# Designing a minibinder against LppU

The target is lipoprotein LppU from Mycolicibacterium, possibly just one domain of it.

Target sequence: MKAGDCLKMSGTYEHPDASRVECGSNASNYKVISVLTGADQCPVDVDTYYSVRSAFSEETQTLCLDIDWITGGCMSIDPVNDKDPYRVDCADSSAPHRQRATEVLHGVSNVDQCASGVGYAYSERQFTVCVEDVS

Starting minibinder: RVPHGVRPMRRKSYGPVKARHKKTGKIYYFVIISKVKIQYGDSVALKIVAEYMGVSPEEMDVEVLEQVDEEESERRYPDYEPIEV

Predicted starting complex, target first:
């Protein structure tokens, strides 16, 4: 795993499952921002992280992860439960909580410039992904 | 292969808001809580607050103050009434 790789992250926080997949593919929900030795070394604004420790190794590898946003593409993101985001067709009416990524704003960590007034702000790295609800 | 991986539960995201009832001038302080790192602008926050209070959005003015994590919310906004979305 290296920065720029993408994952299918699934399972629970108790029994997580991660597999390497093609970025932007239907299976991809996260992108590796960096690979570090501890979660405290990730930018504070990452969407999540995934740490691996061998039972017989003292080394920890931490994947710092953002949602694999694709401009124009849709993710289903449930605001209530702990389920991972997943990629969906924007027109798939059977999928709940569909959000289309409309724009990435650079140098901004707020949604004031998003047409929808809704988005995901990354305060340390200073960018914002504007979204619109298409559910 | 990652047989012994560890990941966090998703961190809650906290959006403190100031809400004013237009006719009475009464001020309410809420914190909008989401299990996703989403940020709401004033107009969307207005709809959330109005629904929670059981009033028309036209009766309220709502301003989103910032977006913070749980630790910062407890430190800076301990007395705000939670609205879970």
């Amino acid at each position: 795993m290296k920065a720029g790789d993408c994952l299918k992250m699934s399972g629970t926080y108790e029994h997580p499952d991660a597999s390497r997949v093609e970025c932007g593919s239907n299976a991809s929900n996260y992108k590796v921002i960096s690979v570090l030795t501890g979660a405290d070394q990730c930018p504070v604004d990452v969407d999540t992280y995934y740490s691996v420790r061998s039972a017989f190794s003292e080394e920890t590898q931490t994947l710092c992860l953002d949602i694999d946003w694709i401009t124009g593409g849709c993710m289903s993101i449930d605001p209530v439960n702990d389920k991972d985001p997943y990629r969906v067709d924007c027109a798939d009416s059977s999928a709940p909580h569909r959000q289309r990524a409309t724009e990435v704003l650079h140098g901004v960590s707020n949604v004031d410039q998003c047409a929808s007034g809704v988005g995901y702000a990354y305060s340390e790295r200073q960018f914002t992904v504007c979204v619109e609800d298409v559910s | 292969r990652v047989p012994h991986g560890v990941r966090p539960m998703r961190r809650k995201s906290y959006g403190p808001v100031k809400a004013r009832h237009k006719k009475t001038g009464k001020i309410y302080y809420f914190v909008i809580i989401s299990k996703v790192k989403i940020q709401y602008g004033d107009s969307v926050a207005l709809k959330i607050v109005a629904e929670y209070m059981g009033v028309s959005p036209e009766e309220m003015d709502v301003e989103v103050l910032e977006q913070v994590d749980e630790e910062e919310s407890e430190r800076r906004y301990p007395d705000y009434e939670p609205i879970e979305v």

Every structure and binding outcome here is a computational prediction rather than a measurement.

## The binder loop beside target P79 and V118

Problem, step 1. The edit I38P replaces a binder isoleucine that rests against target V118 and Y120. A colleague expects poorer binding than with the running best, here the starting design. Do the predictions agree?

Solution. Yes, predicted binding is weaker, and the edit is dropped. The variant cannot be placed on the target with confidence. Proline may distort the loop while removing a useful hydrophobic side chain.

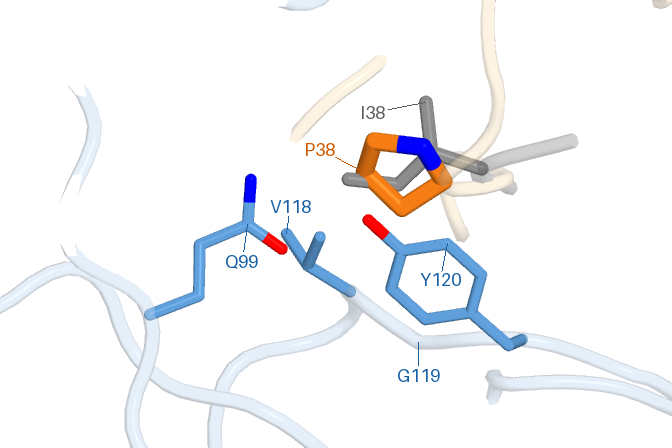
I38P near target V118 and Y120, with the old side chain gray, the new one orange and target residues blue. Throughout, dashed lines are the polar contacts of just the one model drawn; some don't hold up in repeat predictions, and the text doesn't count them.

Problem, step 2. Binder K35 hydrogen-bonds to the backbone of target P79 and V80 and lies against V80 and N81. Would K35H be predicted to bind more weakly or more strongly?

Solution. More strongly, most likely, and K35H enters the running best. Histidine keeps those hydrogen bonds and packs against target P79 and V80. Its compact ring may fit this loop better than a flexible lysine.

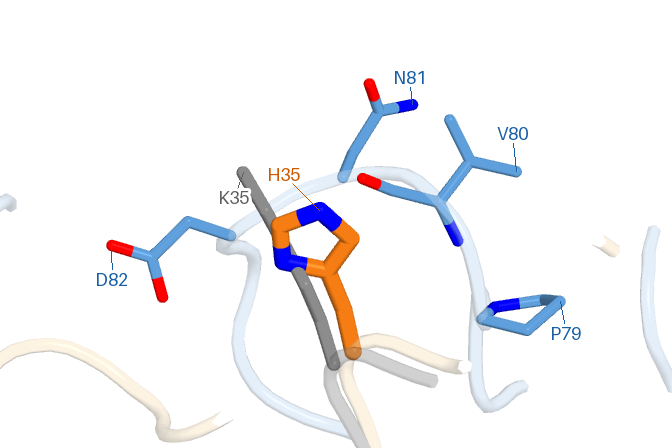
K35H beside target P79, V80, N81 and D82.

Problem, step 3. Binder G41 shares a backbone hydrogen bond with target G117. Could G41S cost the binder some of its predicted grip?

Solution. No, the modelled grip tightens, and the edit is kept. Serine preserves the bond and adds contact with target G117, as does binder V44. A target glycine plausibly leaves room for a small side chain.

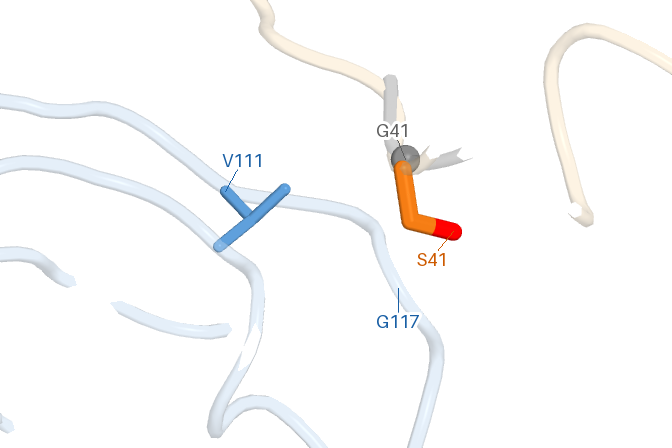
G41S with target V111 and G117.

Problem, step 4. Binder Y40 leans on target V118. Is it correct to say that Y40F outperforms the running best in predicted binding?

Solution. No, it is predicted to underperform, so tyrosine stays. Phenylalanine still meets target V118, though binder R10, elsewhere, loses a salt bridge to target D84. The local contacts do not explain why the hydroxyl matters.

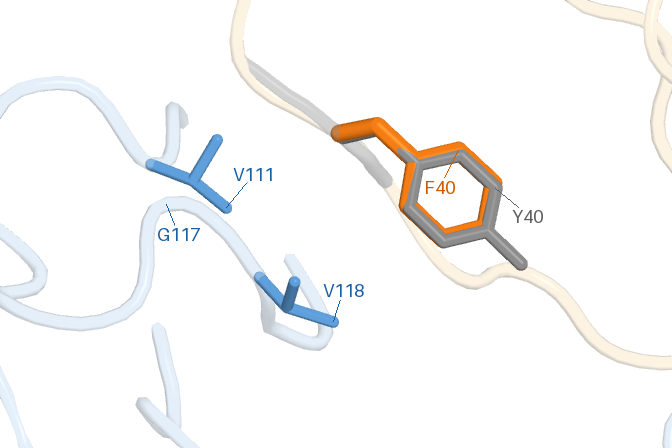
Y40F with target V111, G117 and V118.

## The N-terminal loop and binder positions 35 to 39

Problem, step 5. Binder R10 forms salt bridges with target D82 and D84 and hydrogen-bonds to Y30 and the K83 backbone. Binder Q39 touches target V111 and pairs with the G119 backbone. Are R10N and Q39E together likely to make the binder stickier?

Solution. No, it is predicted to be less sticky, and both are dropped. Binder N10 engages only target D82, while E39 keeps the glutamine's contacts and adds target A121. Losing a positive charge beside aspartates is a plausible cause, but neither edit is tested alone.

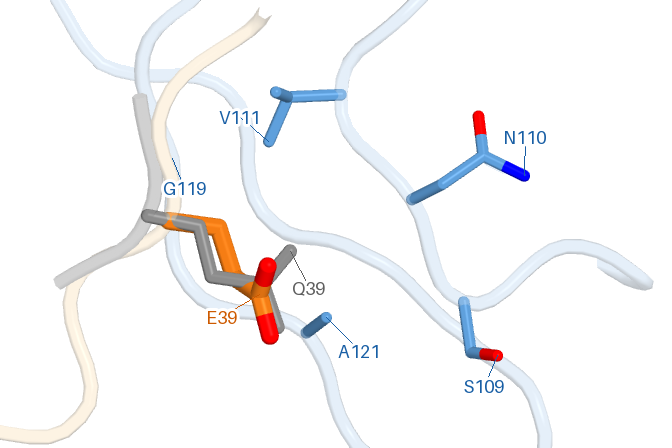
Q39E with target V111, G119 and A121.

Problem, step 6. Binder V2 pairs with the target A18 backbone and contacts A18, S19 and Y50, while binder H35 holds target P79 and V80. My colleague expects V2E with H35K to weaken binding. What is your opinion?

Solution. The prediction sides with your colleague, so the running best stands. Binder E2 finds no lasting partner. The restored K35 gains a salt bridge to target D82 but loses packing on P79 and the bond to V80. Step 2 already favors histidine, and losing the valine may add to the cost.

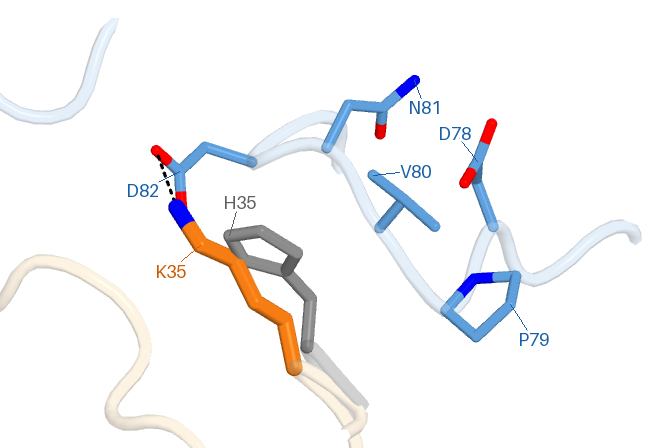
H35K beside the target loop from D78 to D82.

Problem, step 7. Binder K37 only grazes target V44, V46, G119 and Y120. Would K37E be expected to bind more weakly or more strongly?

Solution. Much more weakly, by prediction, and it is discarded. Glutamate just brushes target G119, Y120 and A121, and the binder's N-terminal loop loses contacts with target Y50 and S10. The lysine's charge may suit the nearby acidic stretch containing target D45 and D47.

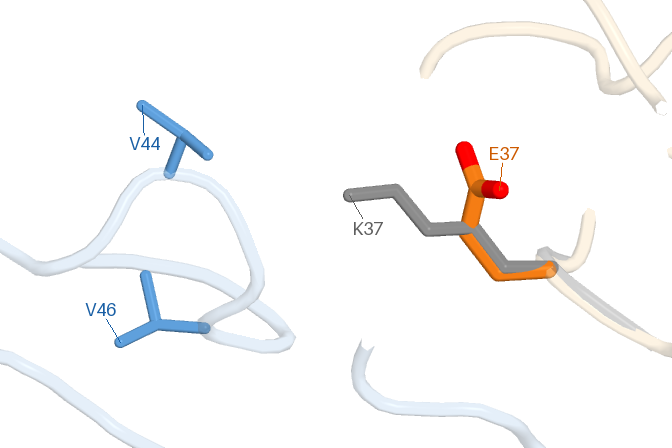
K37E near target V44 and V46.

Problem, step 8. Binder M9 rests on target Y13, and binder K37 makes the light contacts just described. Could M9I with K37Y loosen the predicted grip?

Solution. Yes, the modelled grip loosens greatly, and neither is kept. Binder I9 only skims target Y13 and D82, and Y37 scarcely reaches target Y120. As in step 7, the missing positive charge may matter, though isoleucine could share the blame.

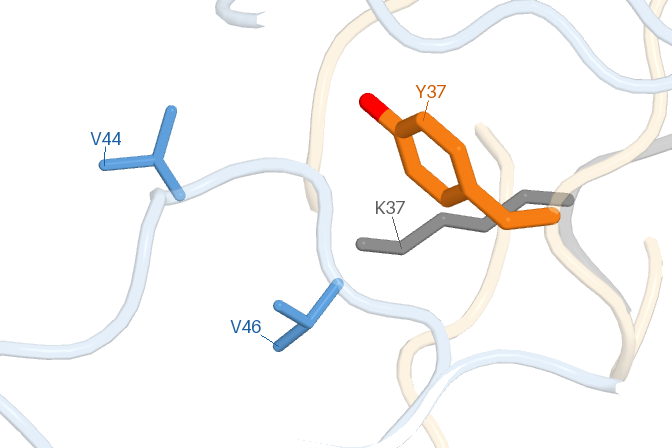
K37Y near target V44 and V46.

Problem, step 9. The backbone of binder G5 hydrogen-bonds to target Y50, while binder P82, in a strand, has no regular target contact. Does G5V with P82K outperform the running best in the predictions?

Solution. No, its predicted binding is far weaker, and both are dropped. Binder V5 packs against target P16, Y50 and V52, but the hydrogen bond disappears, as does binder V2's contact with Y50. Binder K82 stays off the target. Added bulk may displace the loop, although the proline edit could also affect the fold.

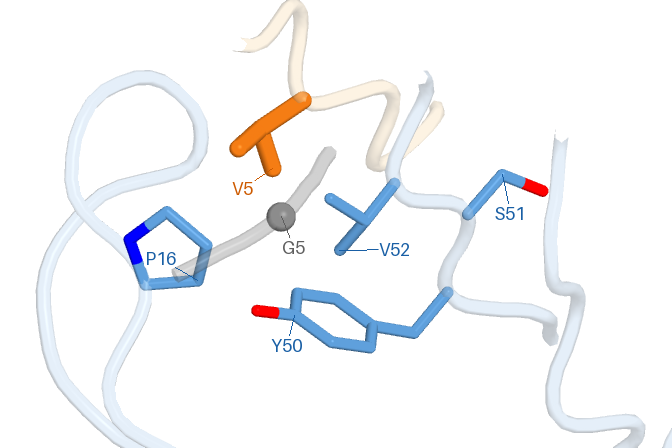
G5V among target P16, Y50, S51 and V52.

Problem, step 10. Binder G5 still bonds to target Y50, and binder M9 lies on target Y13. Are G5L and M9L likely to make the binder stickier?

Solution. No, it is predicted to be far less sticky, so the running best is unchanged. Binder L5 makes the same trade as valine, and L9 loses target Y13. Binder R7 also slips from target M9 and S10. Both steps suggest that position 5 needs to stay small, though neither isolates it.

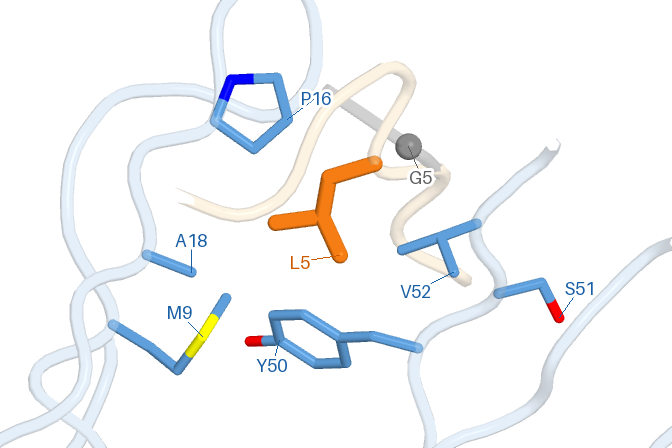
G5L with target P16, Y50 and V52.

## Around target I77, Y49 and Y13

Problem, step 11. Binder R1 has no consistent target partner, and binder V36 packs against target I77, P79 and Y120. A colleague expects R1N with V36T to bind more poorly. Is that the prediction?

Solution. No, predicted binding is stronger, and both edits join the running best. Binder N1 remains free, and T36 retains only target I77. The contacts do not account for the gain, and neither edit can be credited alone.

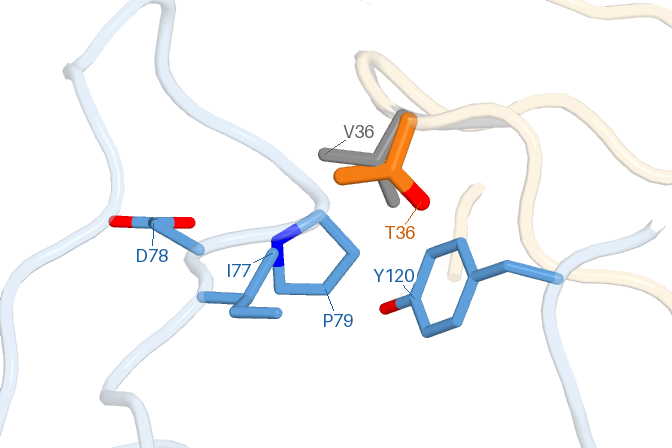
V36T with target I77, P79 and Y120.

Problem, step 12. Binder P8 sits against target Y49. Would P8A be predicted to bind more weakly or more strongly?

Solution. Probably neither: predicted binding is roughly equal, and proline stays. Alanine keeps the contact and adds a backbone hydrogen bond with target Y49. That bond may offset the loss of proline's rigidity.

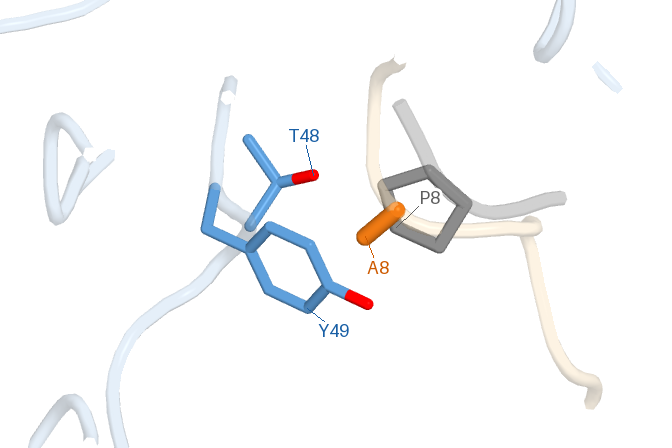
P8A beside target T48 and Y49.

Problem, step 13. Binder P3 touches target A55. Binder R7 lies against target M9, Y13 and P16 and forms a salt bridge with D84. Could P3R with R7Q cost some predicted grip?

Solution. Yes, the modelled grip loosens sharply, and both are dropped. Binder R3 still touches target A55, but Q7 only brushes target Y13, Y49 and Y50. Glutamine is shorter than arginine and uncharged, which could explain the loss, though P3R may contribute.

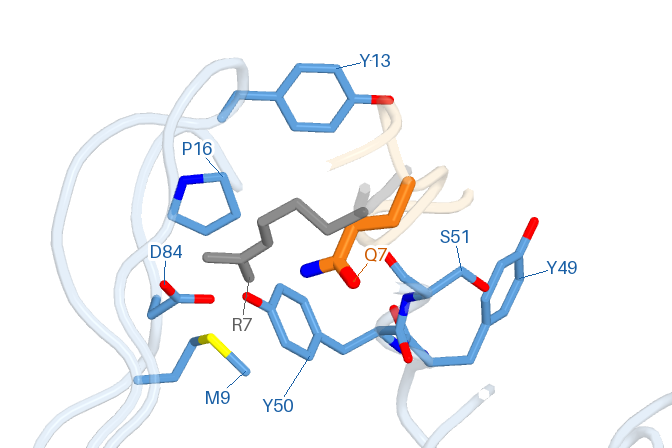
R7Q with target M9, Y13, P16 and D84.

Problem, step 14. Binder R7, with those same partners, now becomes isoleucine. Is it fair to say that R7I outperforms the running best in predicted binding?

Solution. No, it is predicted to fall far short, so arginine stays. Isoleucine keeps only target Y13, and binder V6 loses its backbone bond to target S51 as the loop's contacts shift. This single edit suggests that the site needs both reach and charge.

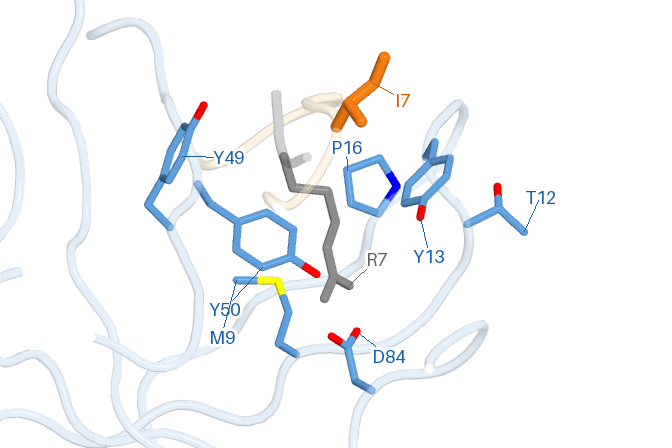
R7I with target M9, Y13, P16 and D84.

## The first helix, the C-terminus and the Y13 patch

Problem, step 15. Binder M9 contacts target Y13, and binder V44, in the first helix, contacts target G117 and V118. Are M9K and V44A likely to make the binder stickier?

Solution. Yes, it is predicted to be stickier, and both are carried forward. Binder K9 keeps target Y13, A44 keeps target G117, and binder S41 gains another hydrogen bond to the G117 backbone. Lysine is unbranched like methionine, and alanine may let the helix settle closer, but their effects cannot be separated.

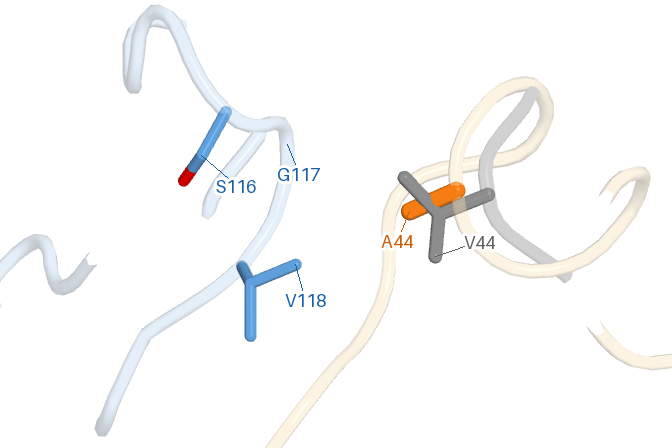
V44A beside target S116, G117 and V118.

Problem, step 16. Binder I38 rests on target V118 and Y120, and binder A44 on target G117. My colleague expects poorer binding from I38M with A44L. Would you agree?

Solution. Yes, predicted binding is much poorer, and both are discarded. Binder M38 keeps the same partners, whereas L44 leaves target G117 and hardly touches V118. Leucine may be too bulky here, or methionine may fit less snugly than isoleucine.

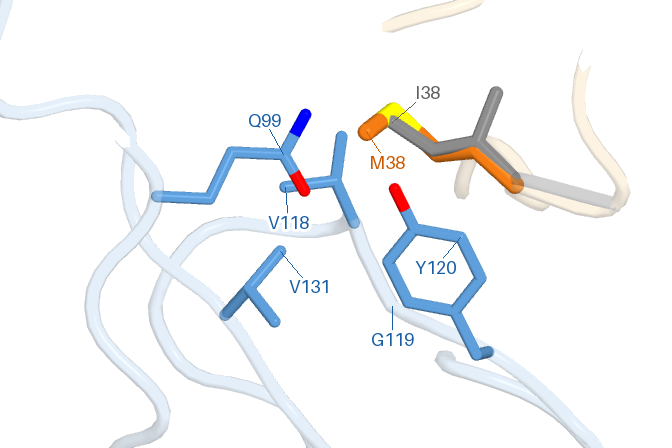
I38M with target V118, G119 and Y120.

Problem, step 17. Binder I38 contacts target V118 and Y120, while the binder's C-terminal V85 grazes target P79 and V80. Would I38P with V85F be predicted to bind more weakly or more strongly?

Solution. Far more weakly, most likely, so neither is kept. Binder P38 retains only target Y120, and F85 takes up contact with target V118, which binder Y40 loses. This suggests a rearranged interface, consistent with proline's showing in step 1.

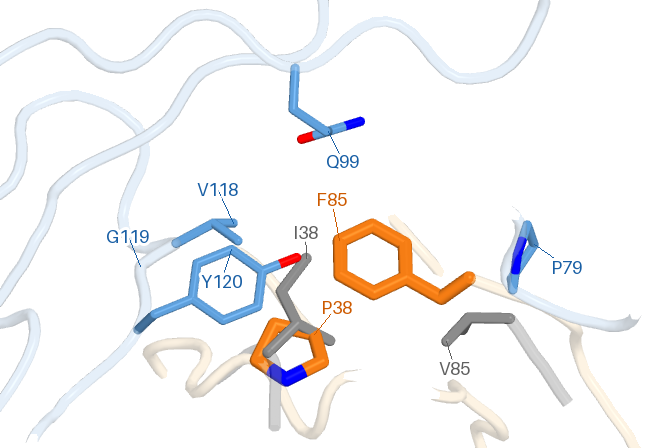
I38P and V85F with target P79, V118 and Y120.

Problem, step 18. Binder V85 still lies at the fringe of target P79 and V80. Could V85L reduce the predicted grip?

Solution. No, the modelled grip stays about as before, and valine is retained. Leucine packs against target P79, but a contact at the chain's end may be too mobile to add much.

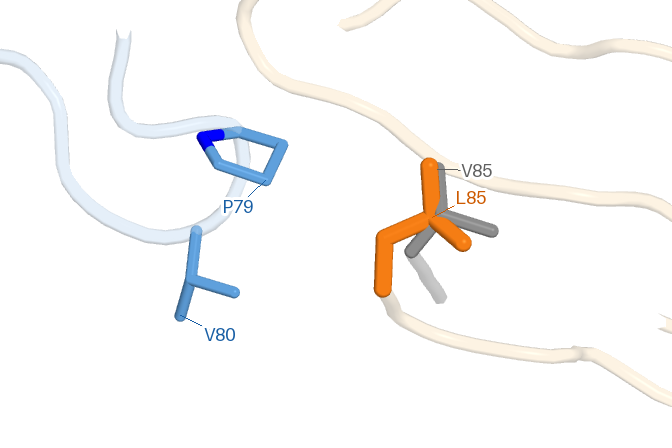
V85L beside target P79 and V80.

Problem, step 19. Binder R7 spans target M9, Y13 and P16 and pairs with D84. Does R7F outperform the running best in predicted binding?

Solution. No, it is predicted to bind far more weakly and is dropped. The ring contacts target Y13, P16, Y49 and Y50, but the salt bridge goes and binder V6 loses target S51. As with isoleucine, hydrophobic contact apparently cannot replace arginine's reach and charge.

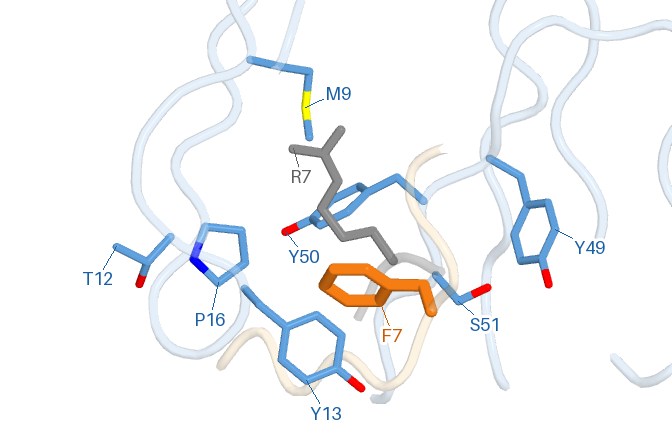
R7F among target Y13, P16, Y49 and Y50.

## What the target wants from a binder

The best design overall comes from step 15 and carries R1N, M9K, K35H, V36T, G41S and V44A. It is predicted to bind far better than the start, with a confidently modelled interface.

Final sequence: NVPHGVRPKRRKSYGPVKARHKKTGKIYYFVIISHTKIQYSDSAALKIVAEYMGVSPEEMDVEVLEQVDEEESERRYPDYEPIEV

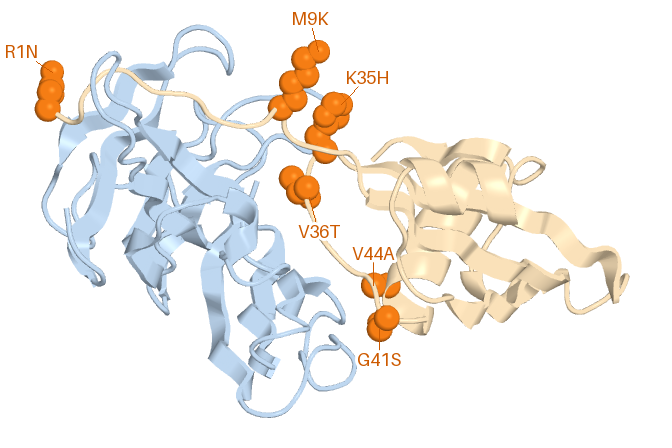
The final complex, with the target pale blue, the binder pale orange and side chains that differ from the start as orange spheres.

In the binder's N-terminal loop, the predictions favor arginine at 7, lying across target M9, Y13 and P16 and pairing with D84. Less certainly, they favor valine at 2, glycine at 5, a long unbranched side chain at 9 against target Y13, and arginine at 10 beside target D82. Binder V6 supplies backbone pairing with target S51.

In the binder's other contact loop, they favor histidine at 35 against target P79 and V80, lysine at 37 near target V46, isoleucine at 38 on target V118 and Y120, and tyrosine at 40 on V118. Binder Q39 pairs with the target G119 backbone, and small residues at 41 and probably 44 suit target G117.

The predictions argue against replacing binder R7, putting proline at 38 or acid at 37, and, more tentatively, adding bulk at 5 or 44. They reward preserved backbone pairing and well-placed positive charge more reliably than extra hydrophobic contact.